# An antibody Fv against the Eggerthellaceae phosphocarrier protein

Target, whose residues carry no prefix: MFSEKVTLVNPQGFHMRPASLIVAEVGKHDATVTIVRDGNEIPGNSLMAMMAAGIKCGEEIEIRAEGPEEEAAGRAIVDFIASGMGD

Starting Fv, with heavy (H:) and light (L:) chains each numbered sequentially: VH: EVQLVESGPSLVKPSQTLSLTCSVTGDSITSRYWNWIRKFPGNKLEFMGYISYSGSAKYKPSLKSRISITRDTSKNQYFLQLNSVTAEDTATYYCAREGISDEYPLVGFDYWGQGTSVTVSS VL: DIQMTQTTSSLSASLGDGITISCRASQDIDYKLNWYQQKPDGTVKLLIYYASRLYSGVPSRFSGSGSGTDYSLTISNLEQEDIATYFCQQDYKYPTTFGGGTKLEIK

Computed backbone of the complex, before any changes:
């Protein structure tokens, strides 16, 4: 299982564009991705759940990925978040 | 308006490397997924691979051993290299962007280049 | 890989007619089906995504339907500009795959 913590650095945090790109990235890998915020699990394939969570700049979250492509999926999502999600 | 333009040689000899460039205007190649797709004689389309907004590439498994997709963000270009080509690689090569909507994360390939014809022959 | 089948390779129709192009997936693809138009000059355009959603700027005479393994593109009130080859594509499971195409001719 891939597991790594990452902190949001972009001022808007999770908004529609980066959330959509994360869901898209999950869909390109044979892995189940879960975002963990304060012990709450958010499905990585649910745009609605990510938007509803309202994760903000400065928050630390955990990215978990499990499956045949868990390392590639988890690395891609962690690096995207760490880079500021193109904001 | 988003535009994609393929460029490169139209003739490549067997066993050589096919190198193509996609030049993108109207959008940043760091914003979405950027793809290479080819159409064989007989109109069969094949997805080859993509480079993501982060610069990571993923390839169709059958091509993985001989394909490389890279980018130059300063020129807003991404590239295809296909090694060890044979006549079976004769095709029209397209670059294409994946779209995004508010309701569905991926909407397919919303912008395509005009395509560039490549013949692999002695 | 998921196979996409367009059993009709060519269709011939008259201006003003309606036609339906079929596409079948080798497994359930949960509406993740797109349609493309390739004109004779090589230009490719996205028409329909998510089985039935009309892409921006596409005329409303194009429509998509279907579910599970069976999907259709319908073109009503055919115009000369609709002469093209039409491809379906699944985007449910990597790698994405295309149907073999259906060529539309106007007689």
């Amino acid at each position: 299982m891939f597991s790594e913590k990452v902190t949001l650095v972009n001022p808007q945090g999770f908004h529609m564009r980066p959330a959509s790109l994360i869901v898209a990235e999950v869909g390109k890998h044979d892995a189940t991705v879960t975002i963990v915020r304060d012990g709450n699990e958010i499905p990585g394939n649910s745009l609605m759940a990510m938007m509803a969570a309202g994760i903000k700049c400065g928050e630390e979250i955990e990215i978990r990925a499990e499956g045949p492509e868990e390392e590639a999926a988890g690395r891609a999502i962690v690096d995207f978040i760490a880079s500021g999600m193109g904001d | 308006e988003v535009q994609l333009v393929e460029s490169g040689p139209s003739l490549v000899k067997p066993s050589q490397t096919l190198s193509l460039t996609c030049s993108v205007t109207g959008d940043s190649i760091t914003s979405r997924y950027w793809n290479w797709i080819r159409k064989f004689p007989g109109n069969k389309l094949e997805f080859m691979g993509y480079i993501s907004y982060s610069g990571s590439a993923k390839y169709k498994p059958s091509l993985k051993s001989r394909i490389s997709i890279t980018r130059d963000t300063s020129k807003n270009q991404y590239f295809l290299q296909l090694n060890s080509v044979t006549a079976e690689d004769t095709a029209t090569y397209y670059c294409a962007r994946e779209g995004i909507s508010d309701e569905y994360p991926l909407v397919g390939f919303d912008y395509w280049g005009q395509g560039t014809s490549v013949t692999v022959s002695s | 890989d998921i196979q996409m089948t367009q059993t009709t390779s060519s269709l011939s129709a008259s201006l003003g007619d309606g036609i339906t192009i079929s596409c079948r997936a080798s497994q359930d693809i949960d509406y993740k089906l797109n349609w493309y138009q390739q004109k004779p000059d090589g230009t490719v355009k996205l028409l329909i995504y998510y089985a039935s959603r009309l892409y921006s700027g596409v005329p409303s005479r194009f429509s998509g339907s279907g579910s599970g393994t069976d999907y259709s593109l319908t073109i009503s009130n055919l115009e000369q500009e609709d002469i093209a080859t039409y491809f379906c594509q699944q985007d449910y499971k990597y790698p994405t795959t295309f149907g073999g195409g259906t060529k539309l001719e106007i007689k």

All structures and binding effects described here were computed, and none was measured.

## 1. H:53 and H:105

The first variant swapped Y to S at position H:53 and P to I at position H:105, and was predicted to fall far short of the starting design. H:Y53, in CDR-H2, had rested on L21 and F80 and hydrogen-bonded to E25, while H:P105, in CDR-H3, had lain against S20, V23 and A24. No reliable complex emerged, and either swap could have been responsible.

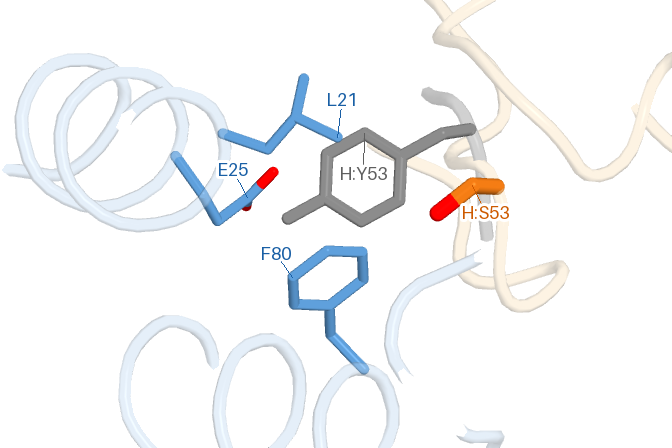
Y to S at H:53 beside L21, E25 and F80, with the old side chain gray, the new one orange and target residues blue. These views use one predicted model apiece and draw its polar contacts as dashes; the description keeps to bonds found in a majority of the models.

## 2. H:53

With Y to T at position H:53, predicted affinity improved. Threonine kept the F80 contact but gave up L21 and E25. Nearby, H:Y50 gained a hydrogen bond to E25, the H:S31 backbone gained one to R17, and H:S54 reached D79, although H:Y33 and H:P105 lost A24. The smaller side chain probably let the loops settle differently against the helices. This variant became the current lead.

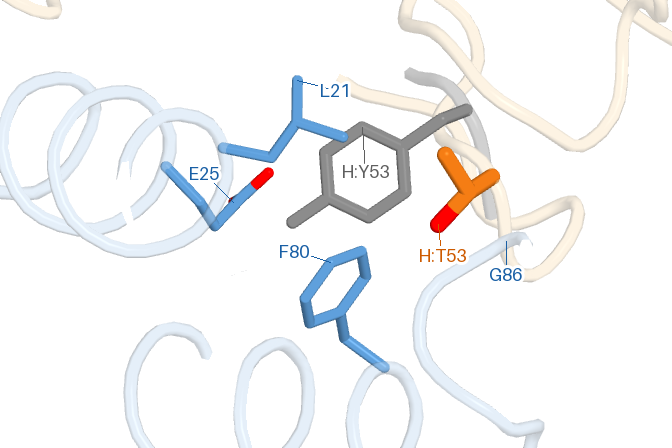
Y to T at H:53, with target L21, E25, F80 and G86.

## 3. H:106 and L:94

Swapping L to M at position H:106 and Y to D at position L:94 sharply reduced predicted binding. The leucine had covered A24, and the CDR-L3 tyrosine had packed against K28. Aspartate might suit a lysine in charge, but it offers little of a ring's packing surface. With no dependable pose, the two effects could not be separated.

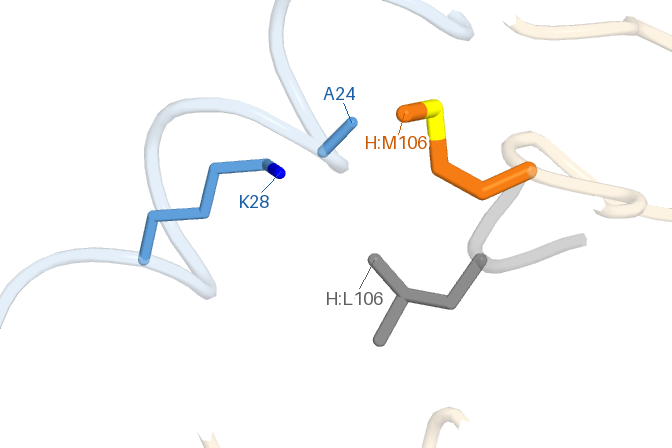
L to M at H:106, with target A24 and K28.

## 4. H:101

S to R at position H:101 left the Fv a weaker binder in the model. The CDR-H3 serine had only grazed M16, S20 and L47, and arginine merely brushed S20. The added charge found no partner, though such faint contacts did not fully explain the decline.

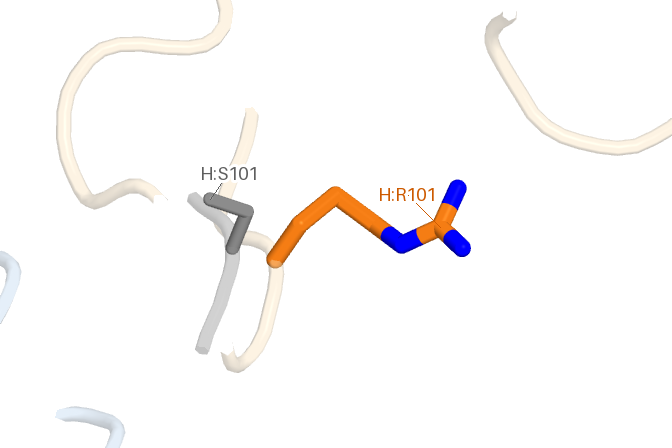
S to R at H:101, with no target residue near enough to draw.

## 5. H:32 and H:53

R to N at position H:32, together with T to I at position H:53, lowered predicted binding. In CDR-H1, asparagine turned a marginal contact with R17 into a hydrogen bond, and isoleucine added L21 and E25 to the F80 contact. However, the bonds from H:Y50 to E25 and H:K58 to H29 disappeared, as did H:S54's packing on D79. Those losses may have outweighed the local gains.

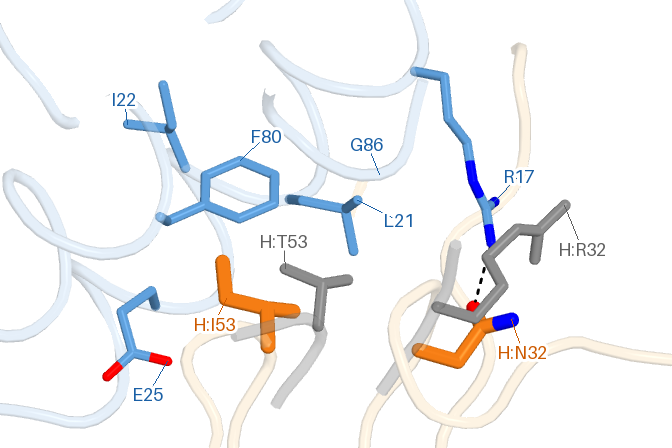
T to I at H:53 and R to N at H:32, near target R17, L21, E25 and F80.

## 6. H:33

The variant with Y to F at position H:33 was predicted to outperform the current lead. Removing the hydroxyl cost this CDR-H1 residue its hydrogen bond to E25, but the ring kept its packing on L21, E25 and K28 and added A24. Elsewhere, H:K58 lost its bond to H29. With H:Y50 already bonded to E25, nonpolar packing seemed more useful here than another donor. The swap was carried forward.

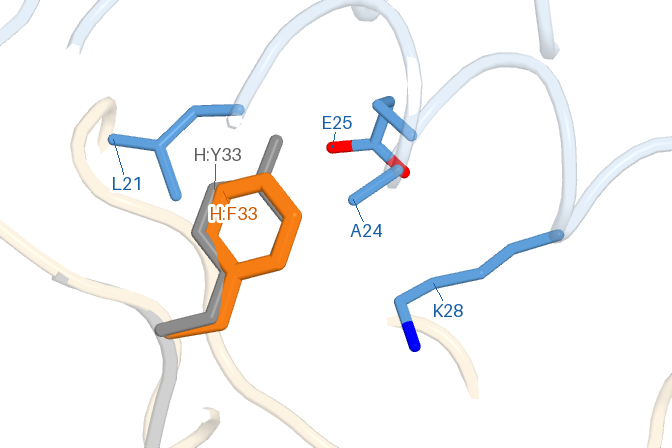
Y to F at H:33, with target L21, A24, E25 and K28.

## 7. H:53

Modelled affinity declined with T to L at position H:53. Leucine touched L21 as well as F80, a reasonable match for two nonpolar residues, but the H:S31 backbone lost its hydrogen bond to R17. In this background, the extra bulk may have nudged CDR-H1 out of place.

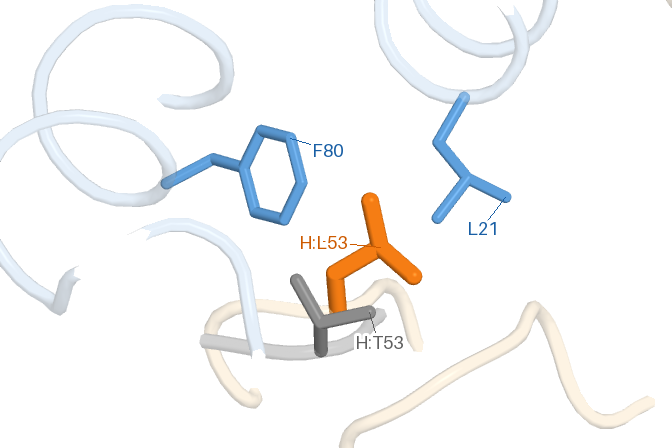
T to L at H:53, with target L21 and F80.

## 8. H:58

K to H at position H:58 greatly reduced predicted binding, and no credible pose was found. The CDR-H2 lysine had bonded to the K28 backbone, packed against H29 and formed a salt bridge with E69. Histidine, shorter and mostly neutral, probably could not serve all three roles.

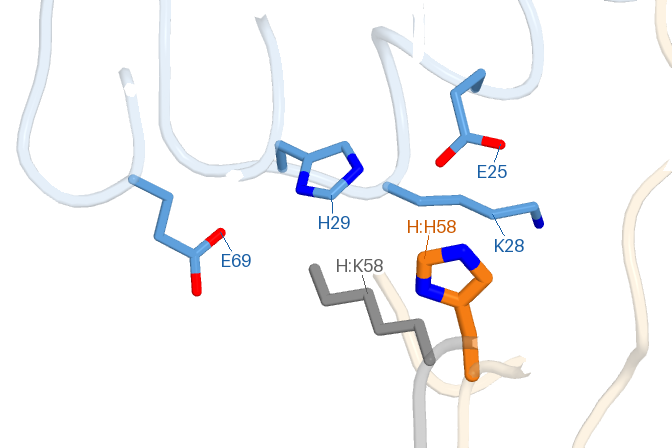
K to H at H:58, with target E25, K28, H29 and E69.

## 9. H:33 and H:53

F to M at position H:33, paired with T to L at position H:53, made the Fv a stronger predicted binder. Methionine held A24, E25 and K28 but released L21. Leucine now packed against L21, I22, E25 and F80, and its backbone bonded to E25. H:S31 also reached G86, H:R32 reached L21, and H:S54 reached A76.

The same leucine had fared worse beside H:F33, so flexible methionine probably made room for it to seat more deeply. Methionine was not tested alone. Both swaps entered the current lead.

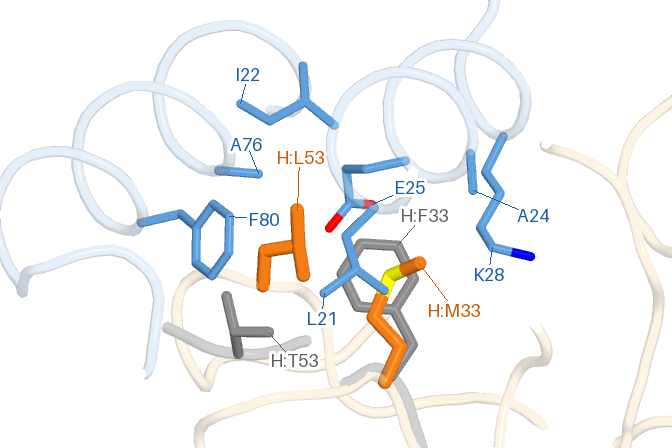
T to L at H:53 and F to M at H:33 near target L21, I22, A24, E25, K28 and F80, with the old binder overlaid on the new pose.

## 10. H:54

S to W at position H:54 produced a large drop in predicted binding. Tryptophan kept serine's contacts with A76 and D79 and added E25 and F80. However, H:L53 lost I22, H:R32 lost L21 and H:S31 lost G86, all contacts that had arrived with the current lead. The large ring appeared to push its neighbors out of their close fit.

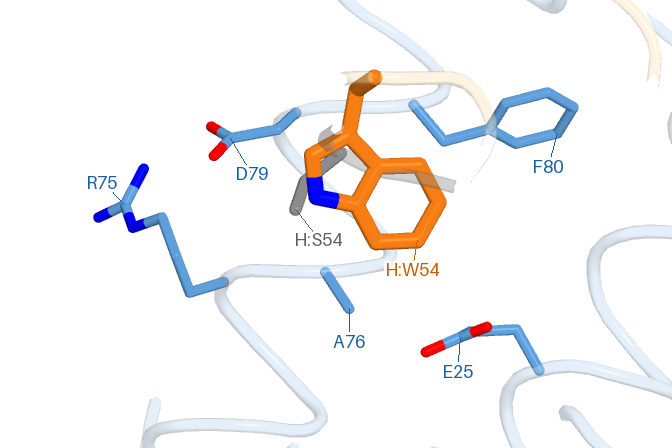
S to W at H:54, with target E25, R75, A76, D79 and F80.

## 11. H:102 and L:94

The variant combining D to S at position H:102 with Y to R at position L:94 was predicted to trail the current lead badly. Serine preserved the CDR-H3 contact with M16. Arginine still packed on K28 and added H29, hydrogen bonds to the G27 and K28 backbone, and a salt bridge with E69.

Meanwhile, CDR-H2 lost packing on I22, E25 and D79. Arginine may have competed with H:K58 for the same site, but removing the aspartate could also have mattered.

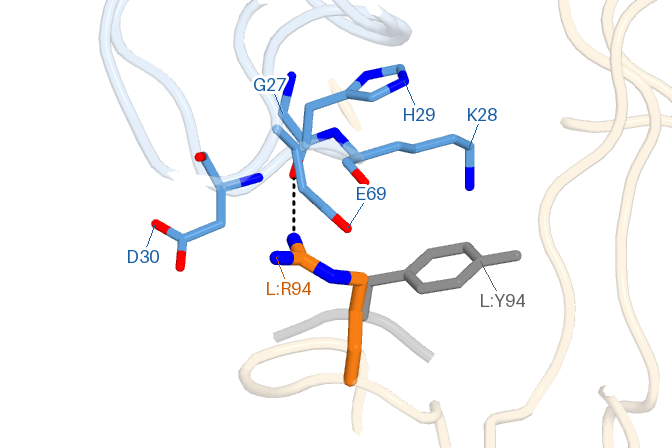
Y to R at L:94, with target G27, K28, H29, D30 and E69.

## 12. H:33

With M to Y at position H:33, computed affinity fell steeply and no trustworthy complex remained. Methionine had lain across A24, E25 and K28. Tyrosine had been tolerated here in earlier designs, so its failure suggested, as the phenylalanine result had, that a rigid ring fitted poorly alongside H:L53.

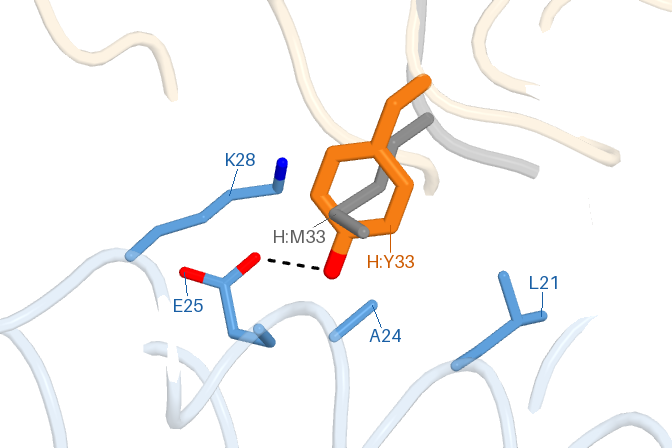
M to Y at H:33, with target L21, A24, E25 and K28.

## 13. H:32 and H:52

Swapping R to A at position H:32 and S to G at position H:52 left predicted binding about the same. Alanine scarcely reached L21, and glycine lacked serine's hydrogen bond to E25. H:L53 lost I22, while H:S31 traded packing on G86 for a bond to its backbone. Neither original side chain appeared essential, though the effects could have offset each other. The current lead was kept.

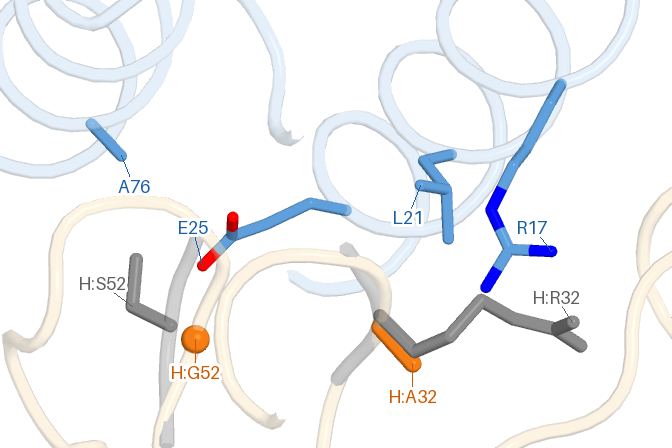
R to A at H:32 and S to G at H:52, with target R17, L21, E25 and A76.

## 14. H:50

Y to Q at position H:50 left a much weaker predicted binder, without a well-defined pose. The CDR-H2 tyrosine had hydrogen-bonded to E25 while packing against both E25 and K28. Glutamine can also donate a hydrogen bond, but it probably lacked the reach and flat surface to do both jobs.

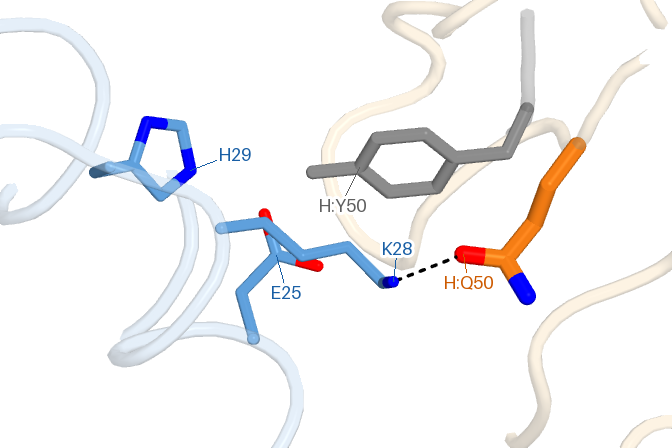
Y to Q at H:50, with target E25, K28 and H29.

## 15. H:53 and H:100

L to R at position H:53, with I to S at position H:100, brought a large predicted loss of binding and no convincing complex. Leucine had occupied the patch around L21, I22 and F80, and the CDR-H3 isoleucine had spanned M16, R17, S20 and L21. Both swaps put polar groups onto largely nonpolar surface, so either could have done the damage.

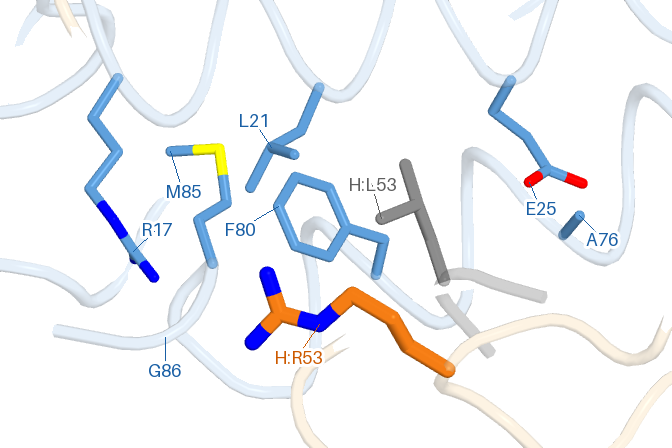
L to R at H:53, with target R17, L21, E25, A76 and F80.

## 16. H:31 and H:105

The variant with S to W at position H:31 and P to W at position H:105 fell well below the current lead in predicted binding. H:W31 kept the R17 bond and G86 packing and added a bond to the G86 backbone. H:W105 made no lasting contact, whereas proline had packed on S20 and V23.

H:Y104 moved onto M16, R17 and S20, while H:I100 lost R17, H:S101 lost its backbone bond to S20, and H:L53 lost I22. This suggested a reshaped CDR-H3, although neither swap was isolated.

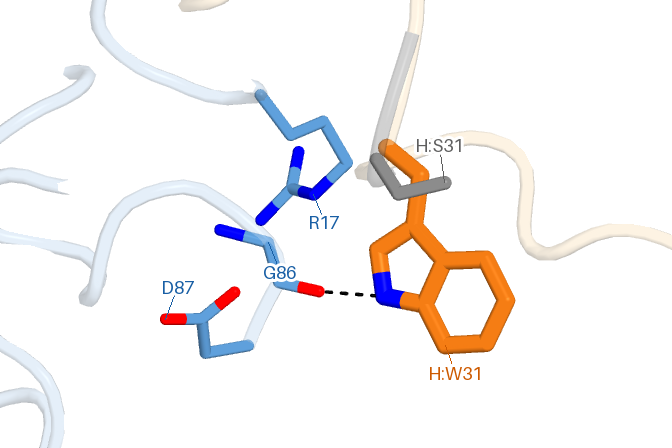
S to W at H:31, with target R17, G86 and D87.

## 17. H:58

Predicted affinity dropped sharply with K to Y at position H:58. Tyrosine kept H29 and reached A72 and A76, but gave up the E69 salt bridge and the K28 backbone bond. New hydrogen bonds formed elsewhere, yet H:R32 lost L21 and came close to the like-charged R17, and H:L53 lost I22. As with histidine, an aromatic ring seemed unable to replace lysine's reach and charge.

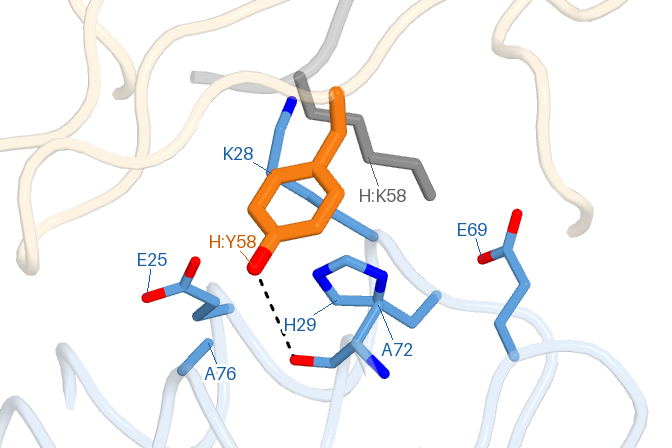
K to Y at H:58, with target K28, H29, E69, A72 and A76.

## 18. H:50

Y to R at position H:50 greatly weakened predicted binding, and the complex could not be placed reliably. Arginine could in principle pair with E25, but it would bring positive charge near K28 and remove the ring that had packed on both. Together with the glutamine result, this suggested that hydrogen bonding alone was not enough here.

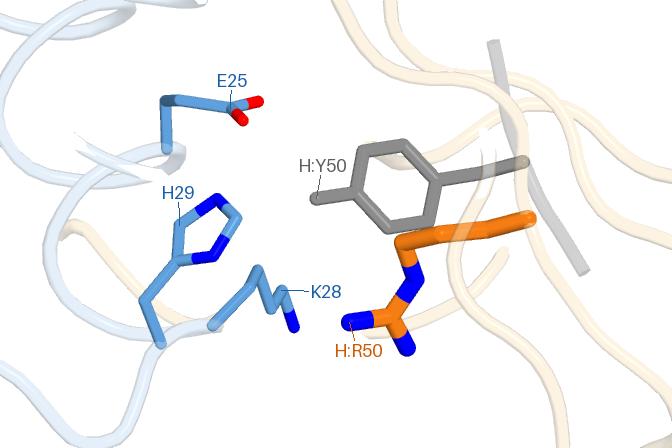
Y to R at H:50, with target E25, K28 and H29.

## The final design and the target's preferences

The best design was variant 9, which differed from the start by Y to M at position H:33 and Y to L at position H:53. It had a confidently modelled interface and was predicted to bind far better than the starting Fv.

Final sequence: VH: EVQLVESGPSLVKPSQTLSLTCSVTGDSITSRMWNWIRKFPGNKLEFMGYISLSGSAKYKPSLKSRISITRDTSKNQYFLQLNSVTAEDTATYYCAREGISDEYPLVGFDYWGQGTSVTVSS VL: DIQMTQTTSSLSASLGDGITISCRASQDIDYKLNWYQQKPDGTVKLLIYYASRLYSGVPSRFSGSGSGTDYSLTISNLEQEDIATYFCQQDYKYPTTFGGGTKLEIK

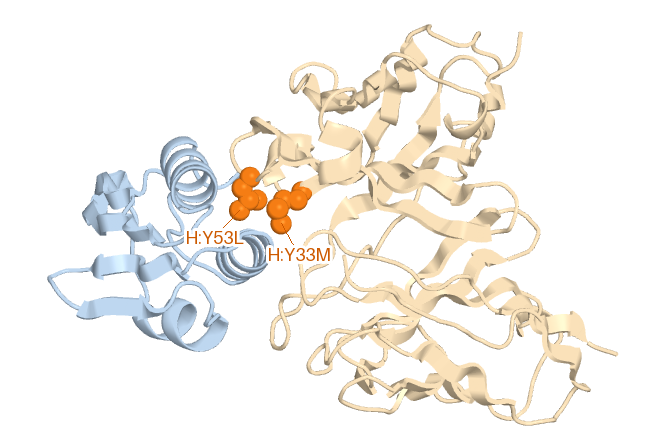
The final complex, with the target pale blue, the binder pale orange and the side chains changed from the start as orange spheres.

The predictions favored close nonpolar packing along the target's helical stretch from M16 to K28 and onto F80. The preferred pair was a flexible methionine at H:33, over A24, E25 and K28, and a leucine at H:53, against L21, I22 and F80. Leucine helped only in that pairing, and threonine was better beside H:F33.

They also favored keeping tyrosine at H:50 for E25 and K28, and lysine at H:58 for E69 and the K28 backbone. H:E98 formed a salt bridge with K28 but was never varied. H:I100, H:P105, H:L106 and L:Y94 supplied further packing and looked worth keeping, though each was changed only alongside another residue. H:32 and H:52 tolerated smaller side chains when changed together.

The predictions argued against a ring at H:33 beside H:L53, tryptophan at H:54, arginine at H:101, and the replacements tried at H:50 and H:58. Extra contacts at a swapped residue were generally not favored when they came at the expense of its neighbors' fit.